Mutating a helical minibinder against YhcF

The target was YhcF, a DNA-binding transcriptional regulator of the GntR family. All structures and binding effects here came from computation rather than measurement.

Target sequence: MQWNIDSERPVYIQLIEQIQAGIISGHYSLGDKLPSVRELAAQAGVNPNTMQRALSELEQTGLVYTHRTSGRYITSDVEMIRKLKKQSGKDIVLDFIERMKQIGYEKKDILEIVTKILGEMIE

Starting binder: MSEEEEMRELFERAERIYERLMELLRQGEDADMERADELIDEFFEVAEEAERRGFSRLIRQLRSSRRFRYLYNLYFLRQLAAGRRR

A model of the two together, with the target as the first chain:
């Protein structure tokens, strides 16, 4: 997993966001074991206590759970991941639409340019 | 008070919560996480009100903003977990 931790926002939040993205994208497989807190912290270049707090928050959300003697695992709740992925995709599209409107595009024009670019990539 | 004014006041409240939370979390390991949790709960109250009232434009603003996306995702996930308990 590629970490991109910057100094603009608290490290804690960035860790949560990037782990969530890894789960949604399938970088971490459903039901699989996460690397240890120490391994994740080393990979991200962050304090293990900060990583521990980020993982605890993800556990409260149900994306991650702790198996008493084995460590932390990705949820096997396929529907939860599907809903989160769908919502995350919707949020990205909404952000894109707002940015396009800020530079003067109307809804119809946005649809046309997206369709054209997608056709160039696929068709 | 008009719906537009109510939406604006909720958004301003979300902004104040966000700024306070970011200031707190910038303290790193020294951050008062109990207080951070209280601020997160306050944001959940704003999100709940926006959804209960059907304030679609406000919800869109909160979701599309990089500033609030973290908090709104936490709210969304907590609602999913809560729904499964019943």
């Amino acid at each position: 997993m590629q970490w991109n931790i910057d100094s603009e926002r608290p490290v804690y939040i960035q860790l949560i966001e990037q782990i969530q993205a890894g789960i949604i994208s399938g970088h971490y497989s459903l039901g699989d074991k996460l690397p240890s807190v120490r391994e994740l912290a080393a990979q991200a270049g962050v304090n293990p206590n900060t990583m521990q707090r980020a993982l605890s928050e993800l556990e409260q959300t149900g994306l991650v759970y702790t198996h008493r003697t084995s460590g932390r695992y990705i949820t096997s709740d396929v529907e939860m991941i599907r809903k989160l992925k769908k919502q995350s995709g919707k949020d990205i599209v909404l952000d894109f639409i707002e940015r396009m409107k800020q530079i003067g595009y109307e809804k119809k024009d946005i649809l046309e340019i997206v369709t054209k670019i997608l056709g160039e990539m696929i068709e | 008070m008009s719906e537009e004014e109510e939406m604006r006041e909720l958004f301003e409240r979300a902004e104040r919560i966000y700024e306070r939370l970011m200031e707190l979390l910038r303290q790193g390991e020294d951050a008062d996480m109990e207080r951070a949790d209280e601020l997160i709960d306050e944001f959940f109250e704003v999100a709940e009100e926006a959804e209960r009232r059907g304030f679609s434009r406000l919800i869109r603003q909160l979701r599309s903003s990089r500033r609030f996306r973290y908090l709104y995702n936490l709210y969304f996930l907590r609602q999913l977990a809560a729904g499964r308990r019943r």

The 86-residue starting design had four helices. Its first helix set M22 and L25 against the target's P10 and I13, with L25 also reaching Y12. Binder E29 hydrogen-bonded to target N47, and binder M33 lay against target Y12 and R53. The third helix faced the target's Q87 to E98 stretch, while the fourth ran from target I13 and I16, past E57, to L63, K83 and L84. Each mutant was compared with the baseline, meaning the best design up to that point. Mutations always refer to the binder.

1. A31L/Y70E. Loop residue A31 had no lasting contact, while Y70, in helix 4, rested against target I13 and I16. The predicted takeaway was that binding held about steady, and the baseline stayed. The mutant could not be placed reliably. Glutamate would seem a poor partner for two isoleucines, so I wouldn't take this tie as evidence that it suited them.

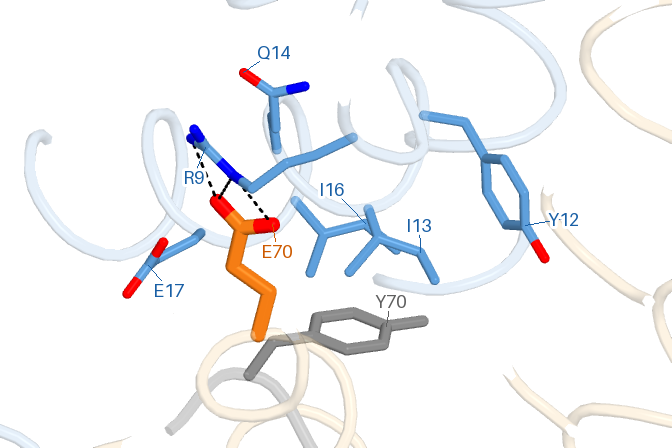
Y70E near target I13 and I16, with the old side chain in gray, the new one in orange and target residues in blue. Throughout, dashed lines are the polar contacts of just the one model drawn; some don't hold up in repeat predictions, and the text doesn't count them.

2. E29D/R66P. E29, in the loop after helix 1, hydrogen-bonded to target N47, and R66, in helix 4, just grazed target R9. My read of the prediction was probably no real difference in affinity, so neither mutation was kept. D29 bonded to target N47 and T50, and P66 lay against target D95. The shorter acid apparently could still do the polar job.

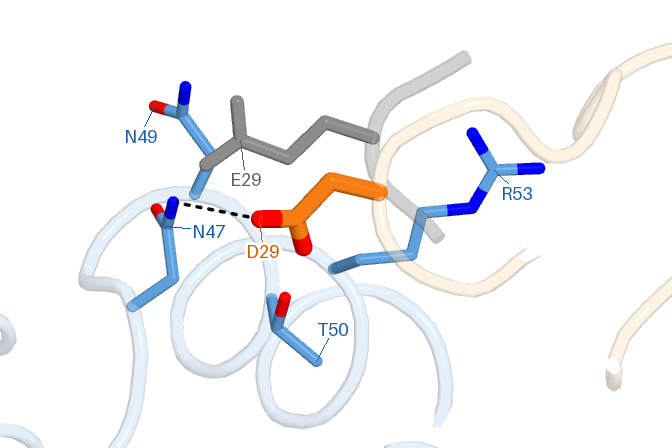
E29D beside target N47, N49, T50 and R53.

3. A31E/F76E/L77S. A31 was off the interface, but in helix 4, F76 leaned on target K83, L84 and Q87, and L77 on target T61, L63 and L84. Predicted engagement of the target waned, and the mutant was dropped. No trustworthy pose emerged. Making both hydrophobic side chains polar likely left the patch around target L84 poorly covered.

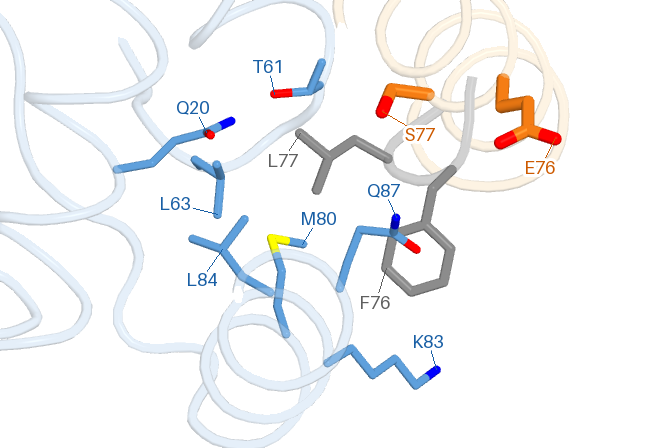
L77S and F76E facing target T61, L63, K83, L84 and Q87.

4. M33E/S56P/L58F. M33, in helix 2, touched target Y12 and R53, whereas S56 and L58, in helix 3, had no regular partners on the target. The binder's modelled hold was weaker, so the baseline stood. The binding geometry was unresolved. Losing methionine's nonpolar contact could have hurt, but the proline or the bulkier phenylalanine could also have disturbed the binder's own fold.

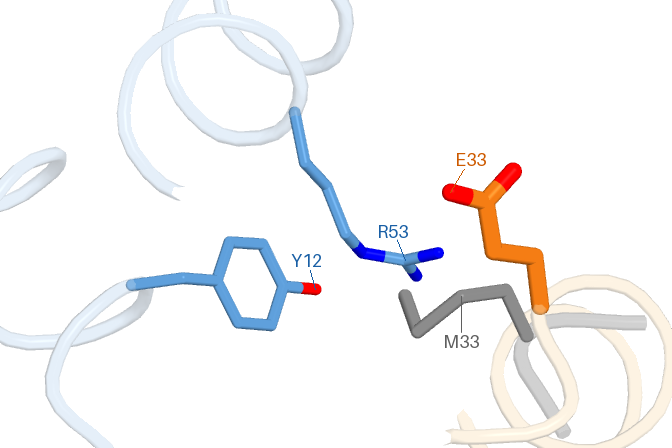
M33E next to target Y12 and R53.

5. E29K/L77F. E29 supplied the hydrogen bond to target N47, and L77 sat among target T61, L63 and L84. The takeaway here was that predicted binding deteriorated, and both were discarded. With no dependable pose, I could only guess why: lysine cannot accept a hydrogen bond as either acid could, and a rigid ring may not have fitted leucine's space.

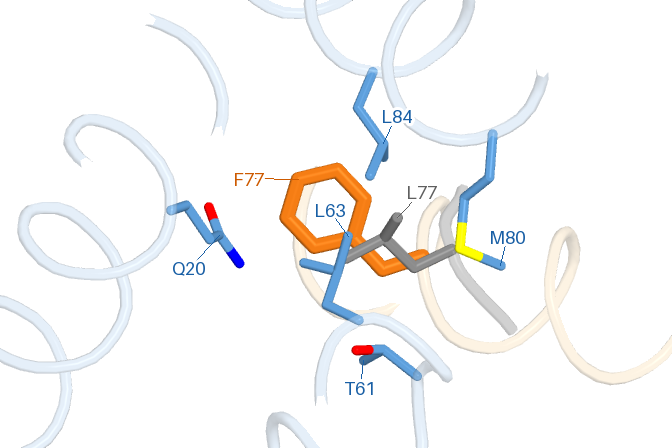
L77F among target Q20, T61, L63, M80 and L84.

6. R60Q/F76L. Binder R60, in helix 3, touched target L94 and formed a salt bridge with target E98, while F76 covered target K83, L84 and Q87. I read the prediction as a probable loss in affinity, and nothing was carried forward. The complex was too uncertain to inspect. Glutamine gave up the charge and leucine offered less surface than the ring, either of which might have mattered.

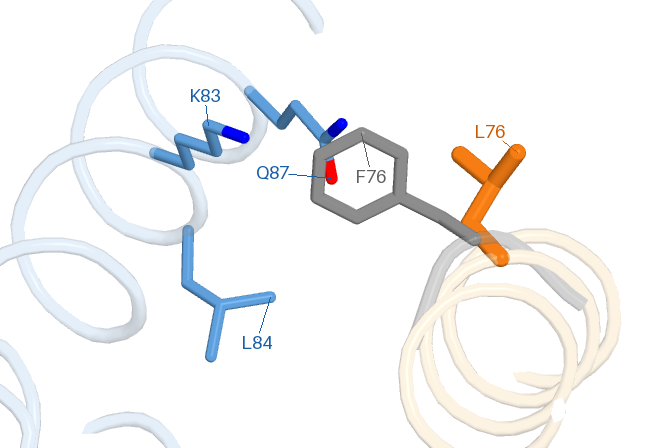
F76L opposite target K83, L84 and Q87.

7. R26M/S64A. R26, in helix 1, only brushed target P10, and S64, in helix 3, sat against target L94. Computed engagement intensified greatly, making this the new baseline. M26 settled against target R9 and P10, and A64 kept the L94 contact. Both plausibly suited nonpolar surfaces better, and alanine also favors a helix, but their shares could not be separated. Elsewhere, binder Y70 gained contact and a hydrogen bond with target E57. That glutamate lost its salt bridge to binder R78, along with its unfavorable proximity to binder D37.

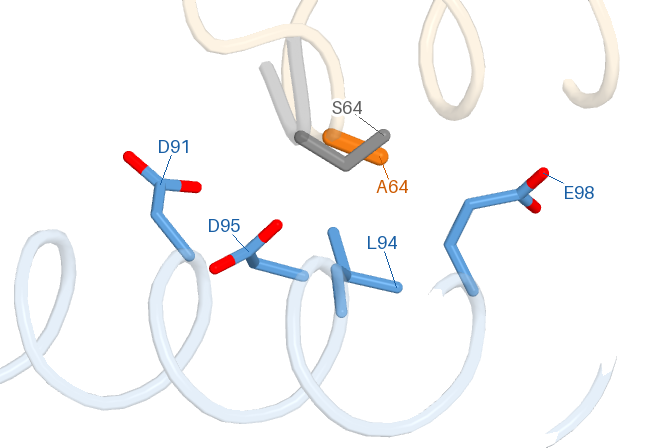
S64A near target D91, L94, D95 and E98.

8. R66Y/R78T. Of these helix 4 arginines, R66 had no consistent contact at this stage, and R78 hydrogen-bonded to target Q60. The predicted hold was much weaker, so both arginines stayed. The mutant had no credible placement. Threonine may have been too short to reach target Q60, and it is a poorer helix former, though the tyrosine could equally have been responsible.

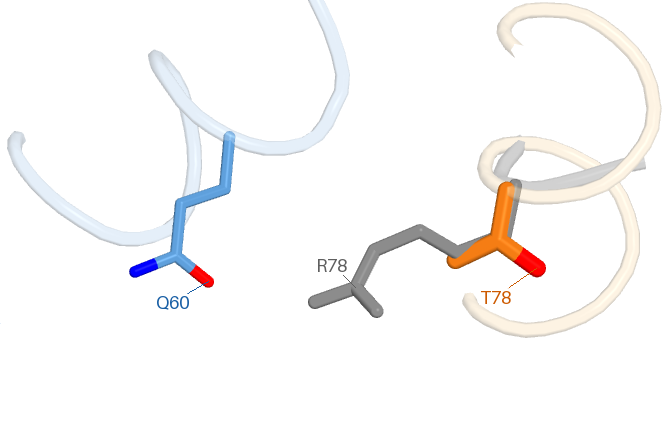
R78T near target Q60, with the mutant laid onto the earlier design's pose.

9. R63I/Y70V/L74R. R63, in helix 3, touched target Q87 and paired with D91, close to the like-charged K90. In helix 4, Y70 spanned target I13, I16 and E57, and L74 also touched E57. The computed takeaway was that binding worsened, and the set was rejected. I63 still touched target D91, V70 met target I13 and E17, and R74 formed a salt bridge with target E57. Binder N73 and L77 picked up target L84 and M80, respectively. Those gains perhaps failed to offset the lost D91 charge pair and tyrosine's reach and hydrogen bond.

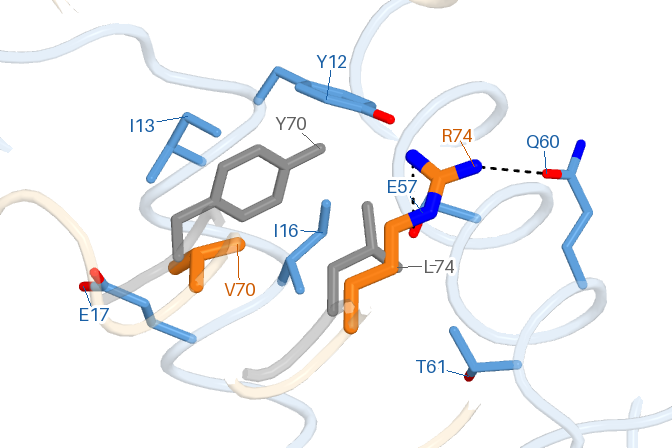
Y70V and L74R with target I13, I16, E17 and E57.

10. M26E/R69Y. M26 lay against target R9 and P10, while R69, in helix 4, made only glancing contact with target D95. My read was a probable large loss in predicted affinity, leaving the baseline as it was. No convincing pose was found. Both arginine and now glutamate at 26 belonged to poorer designs than methionine did, which fitted a nonpolar preference, but removing a positive charge near target D95 may also have cost something.

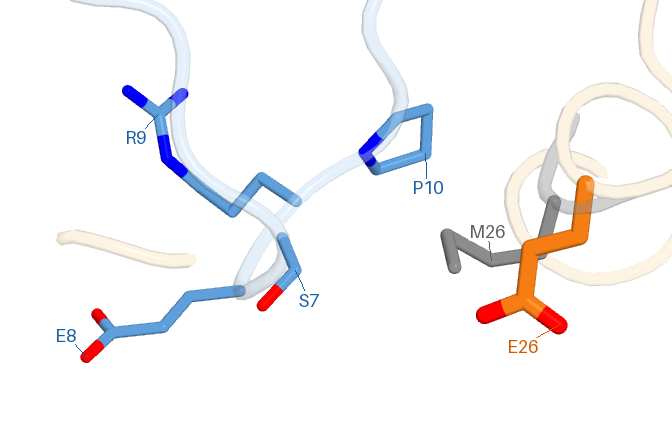
M26E alongside target S7, E8, R9 and P10.

11. R63N/A81Q. R63 sat by target Q87, D91 and K90, and A81, late in helix 4, had no persistent contact. Modelled engagement increased, and this became the baseline. N63 hydrogen-bonded to target Q87, giving up both the salt bridge and the nearby like charge. Q81 touched target T61 and bonded to the backbone of target Q60 and T61. Its longer polar side chain reached groups that alanine could not, a plausible but unisolated source of the gain.

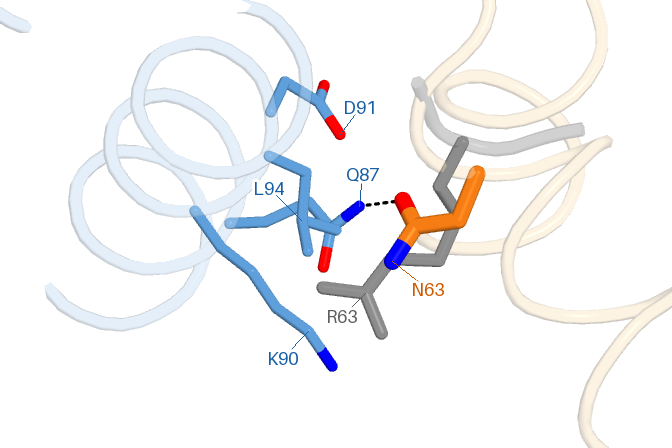
R63N facing target Q87, K90, D91 and L94.

12. N63R/L74R. N63 had its hydrogen bond to target Q87, and L74 rested on target E57. The expected hold was stronger, and both were adopted. The restored R63 paired with target D91 and touched L94. R74 lay along target E57 and T61, forming a salt bridge with E57 and a hydrogen bond with Q60. Binder N73 also bonded to target Q20, and the backbone of binder E29 to target R53. Arginine looked a better match than leucine for an acidic neighbor, although mutant 9 showed that L74R did not guarantee a predicted gain.

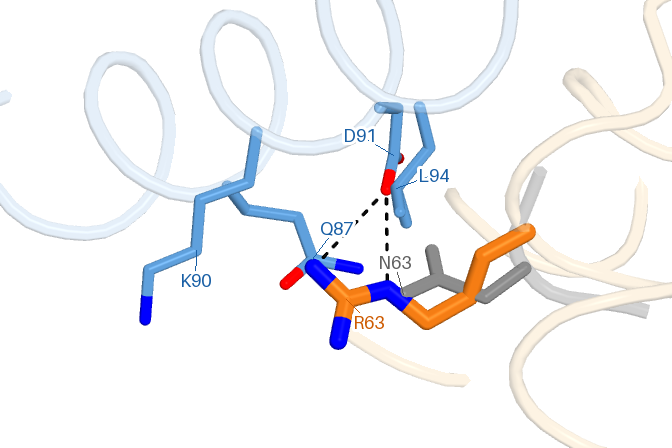
N63R among target Q87, K90, D91 and L94.

13. R8E/Y72M/R86Q. Neither R8, in helix 1, nor the terminal R86 held a contact, and Y72, in helix 4, just skimmed target Q87. The takeaway was that predicted binding improved, so all three joined the baseline. E8 and M72 had no steady partners, and Q86 only grazed target K83. The contacts did not explain this result.

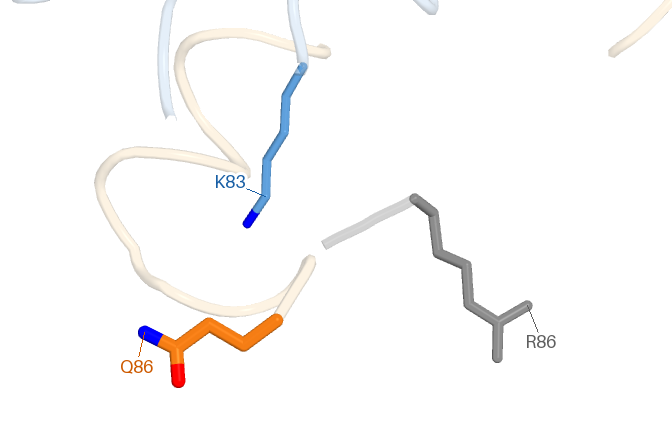
R86Q near target K83, with the old binder laid onto the new pose.

14. L80V/R85A. Binder L80, in helix 4, leaned on target K83, and R85, in the tail, lightly touched target K83 and Q87. I read the computed result as probably a large affinity loss, and neither was kept. V80 contacted target M80 instead, A85 still brushed target K83, and binder Y70 lost its packing against target E57. Valine is shorter and less comfortable in a helix than leucine, so it may have shifted how helix 4 sat.

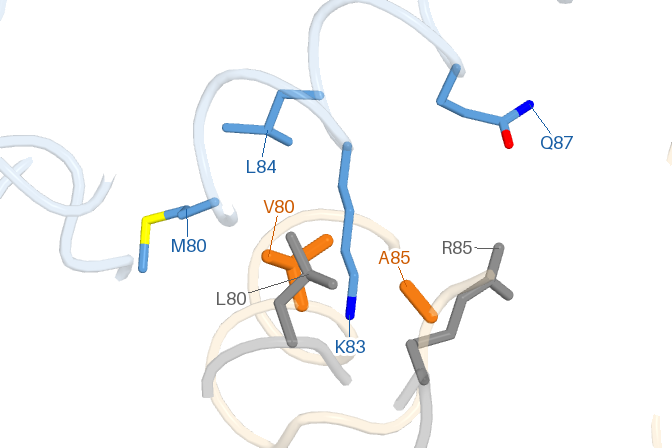
L80V and R85A beside target M80, K83, L84 and Q87.

15. A64D/Y70S/L80Y. A64 touched target L94, Y70 bridged target I13, I16 and E57, and L80 met target K83. Predicted engagement fell sharply, and the baseline held. There was no reliable pose to examine. Aspartate would have put a charge against a leucine on an acidic stretch, serine removed a broad aromatic surface, and tyrosine added bulk at 80. Any of these could have contributed.

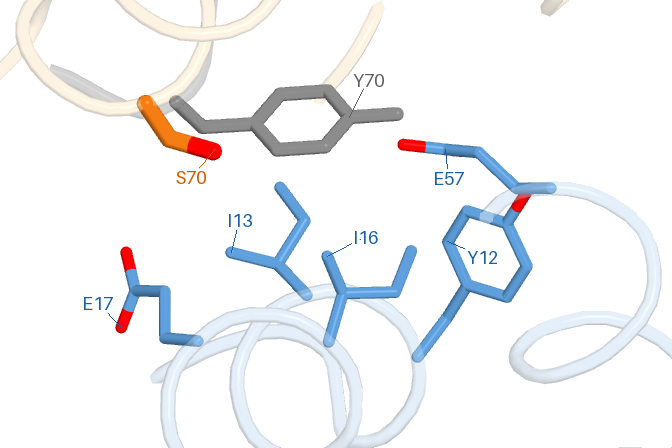
Y70S near target I13, I16 and E57, with the mutant laid onto the earlier design's pose.

16. R66K/L80E. By now R66 formed a salt bridge with target D95, near the like-charged R99, and L80 still lay against target K83. The modelled hold was far weaker, so this pair was dropped. The mutant's position was uncertain. Lysine preserved the charge, so I suspected the loss of leucine's contact with the hydrocarbon stem of target K83, though arginine's shape may have mattered too.

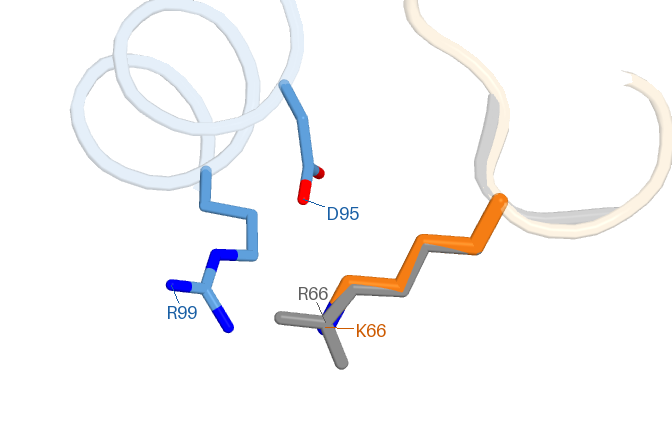
R66K near target D95 and R99, with the mutant laid onto the earlier design's pose.

17. R66A/F76D. R66 paired with target D95, and F76 covered target K83, L84 and Q87. The predicted takeaway was that binding deteriorated badly, and the baseline was retained. A66 scarcely reached target D95, while D76 lost the ring's contacts and sat near target D91, another acid. A new backbone hydrogen bond from binder G28 to target R53 apparently could not make up for the lost salt bridge and added repulsion.

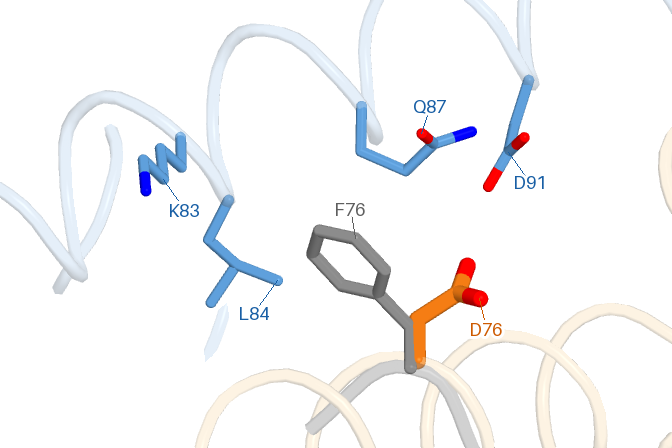
F76D with target K83, L84, Q87 and D91.

18. L25V/R63K. L25, in helix 1, touched target P10, Y12 and I13, and R63 lay against target Q87 and D91. My read was a probable steep drop in predicted affinity, so both were rejected. V25 no longer reached target I13, and K63 lost arginine's contacts while sitting near the positive target K90. The backbone bond from binder E29 to target R53 also vanished. These conservative-looking swaps seemed to loosen two separate parts of the interface.

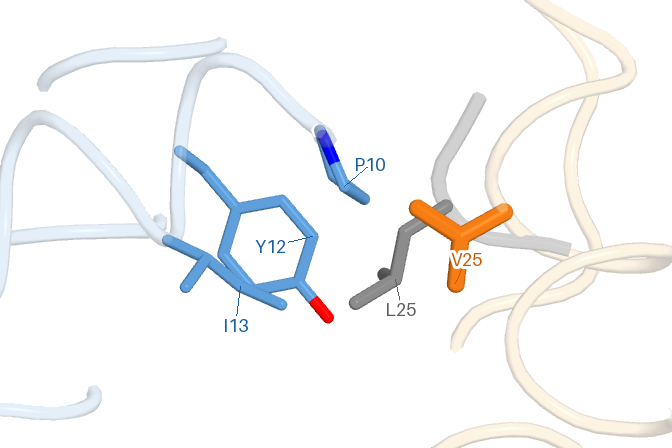
L25V against target P10, Y12 and I13.

The best design overall was mutant 13, carrying R8E/R26M/S64A/Y72M/L74R/A81Q/R86Q relative to the start. It was predicted to bind far better than the starting design, with a confidently modelled interface.

Final binder: MSEEEEMEELFERAERIYERLMELLMQGEDADMERADELIDEFFEVAEEAERRGFSRLIRQLRASRRFRYLMNRYFLRQLQAGRRQ

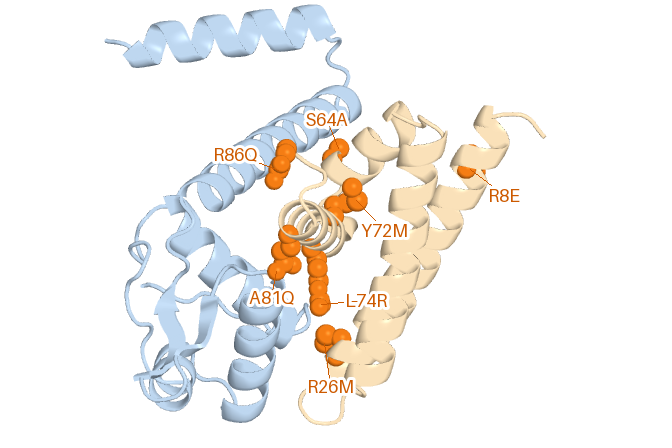
The whole final complex, with the target in pale blue, the binder in pale orange and side chains that differ from the start as orange spheres.

So what did this target want? Since mutations always came in groups, these preferences are inferences. The predictions favored nonpolar cover over target P10, Y12 and I13, supplied by binder M22, L25, M26 and M33, and a small alanine at 64 against target L94. They also favored binder F76, L77 and L80 over the patch around target L63, K83 and L84. Binder Y70 linked the target's isoleucines to E57, though one early replacement there came out even.

Around those patches, the predictions favored long polar side chains: binder R74 for target E57 and Q60, R63 for D91, R66 and R69 for D95, and Q81 for the backbone at Q60 and T61. An acid at binder 29 served target N47, and binder N73 served target Q20. The changes to avoid, on these predictions, were acids at binder 26, 33, 64, 76 or 80, shorter side chains at 25, 76 or 80, serine or phenylalanine at 77, and lysine as a stand-in for arginine at 63 or 66.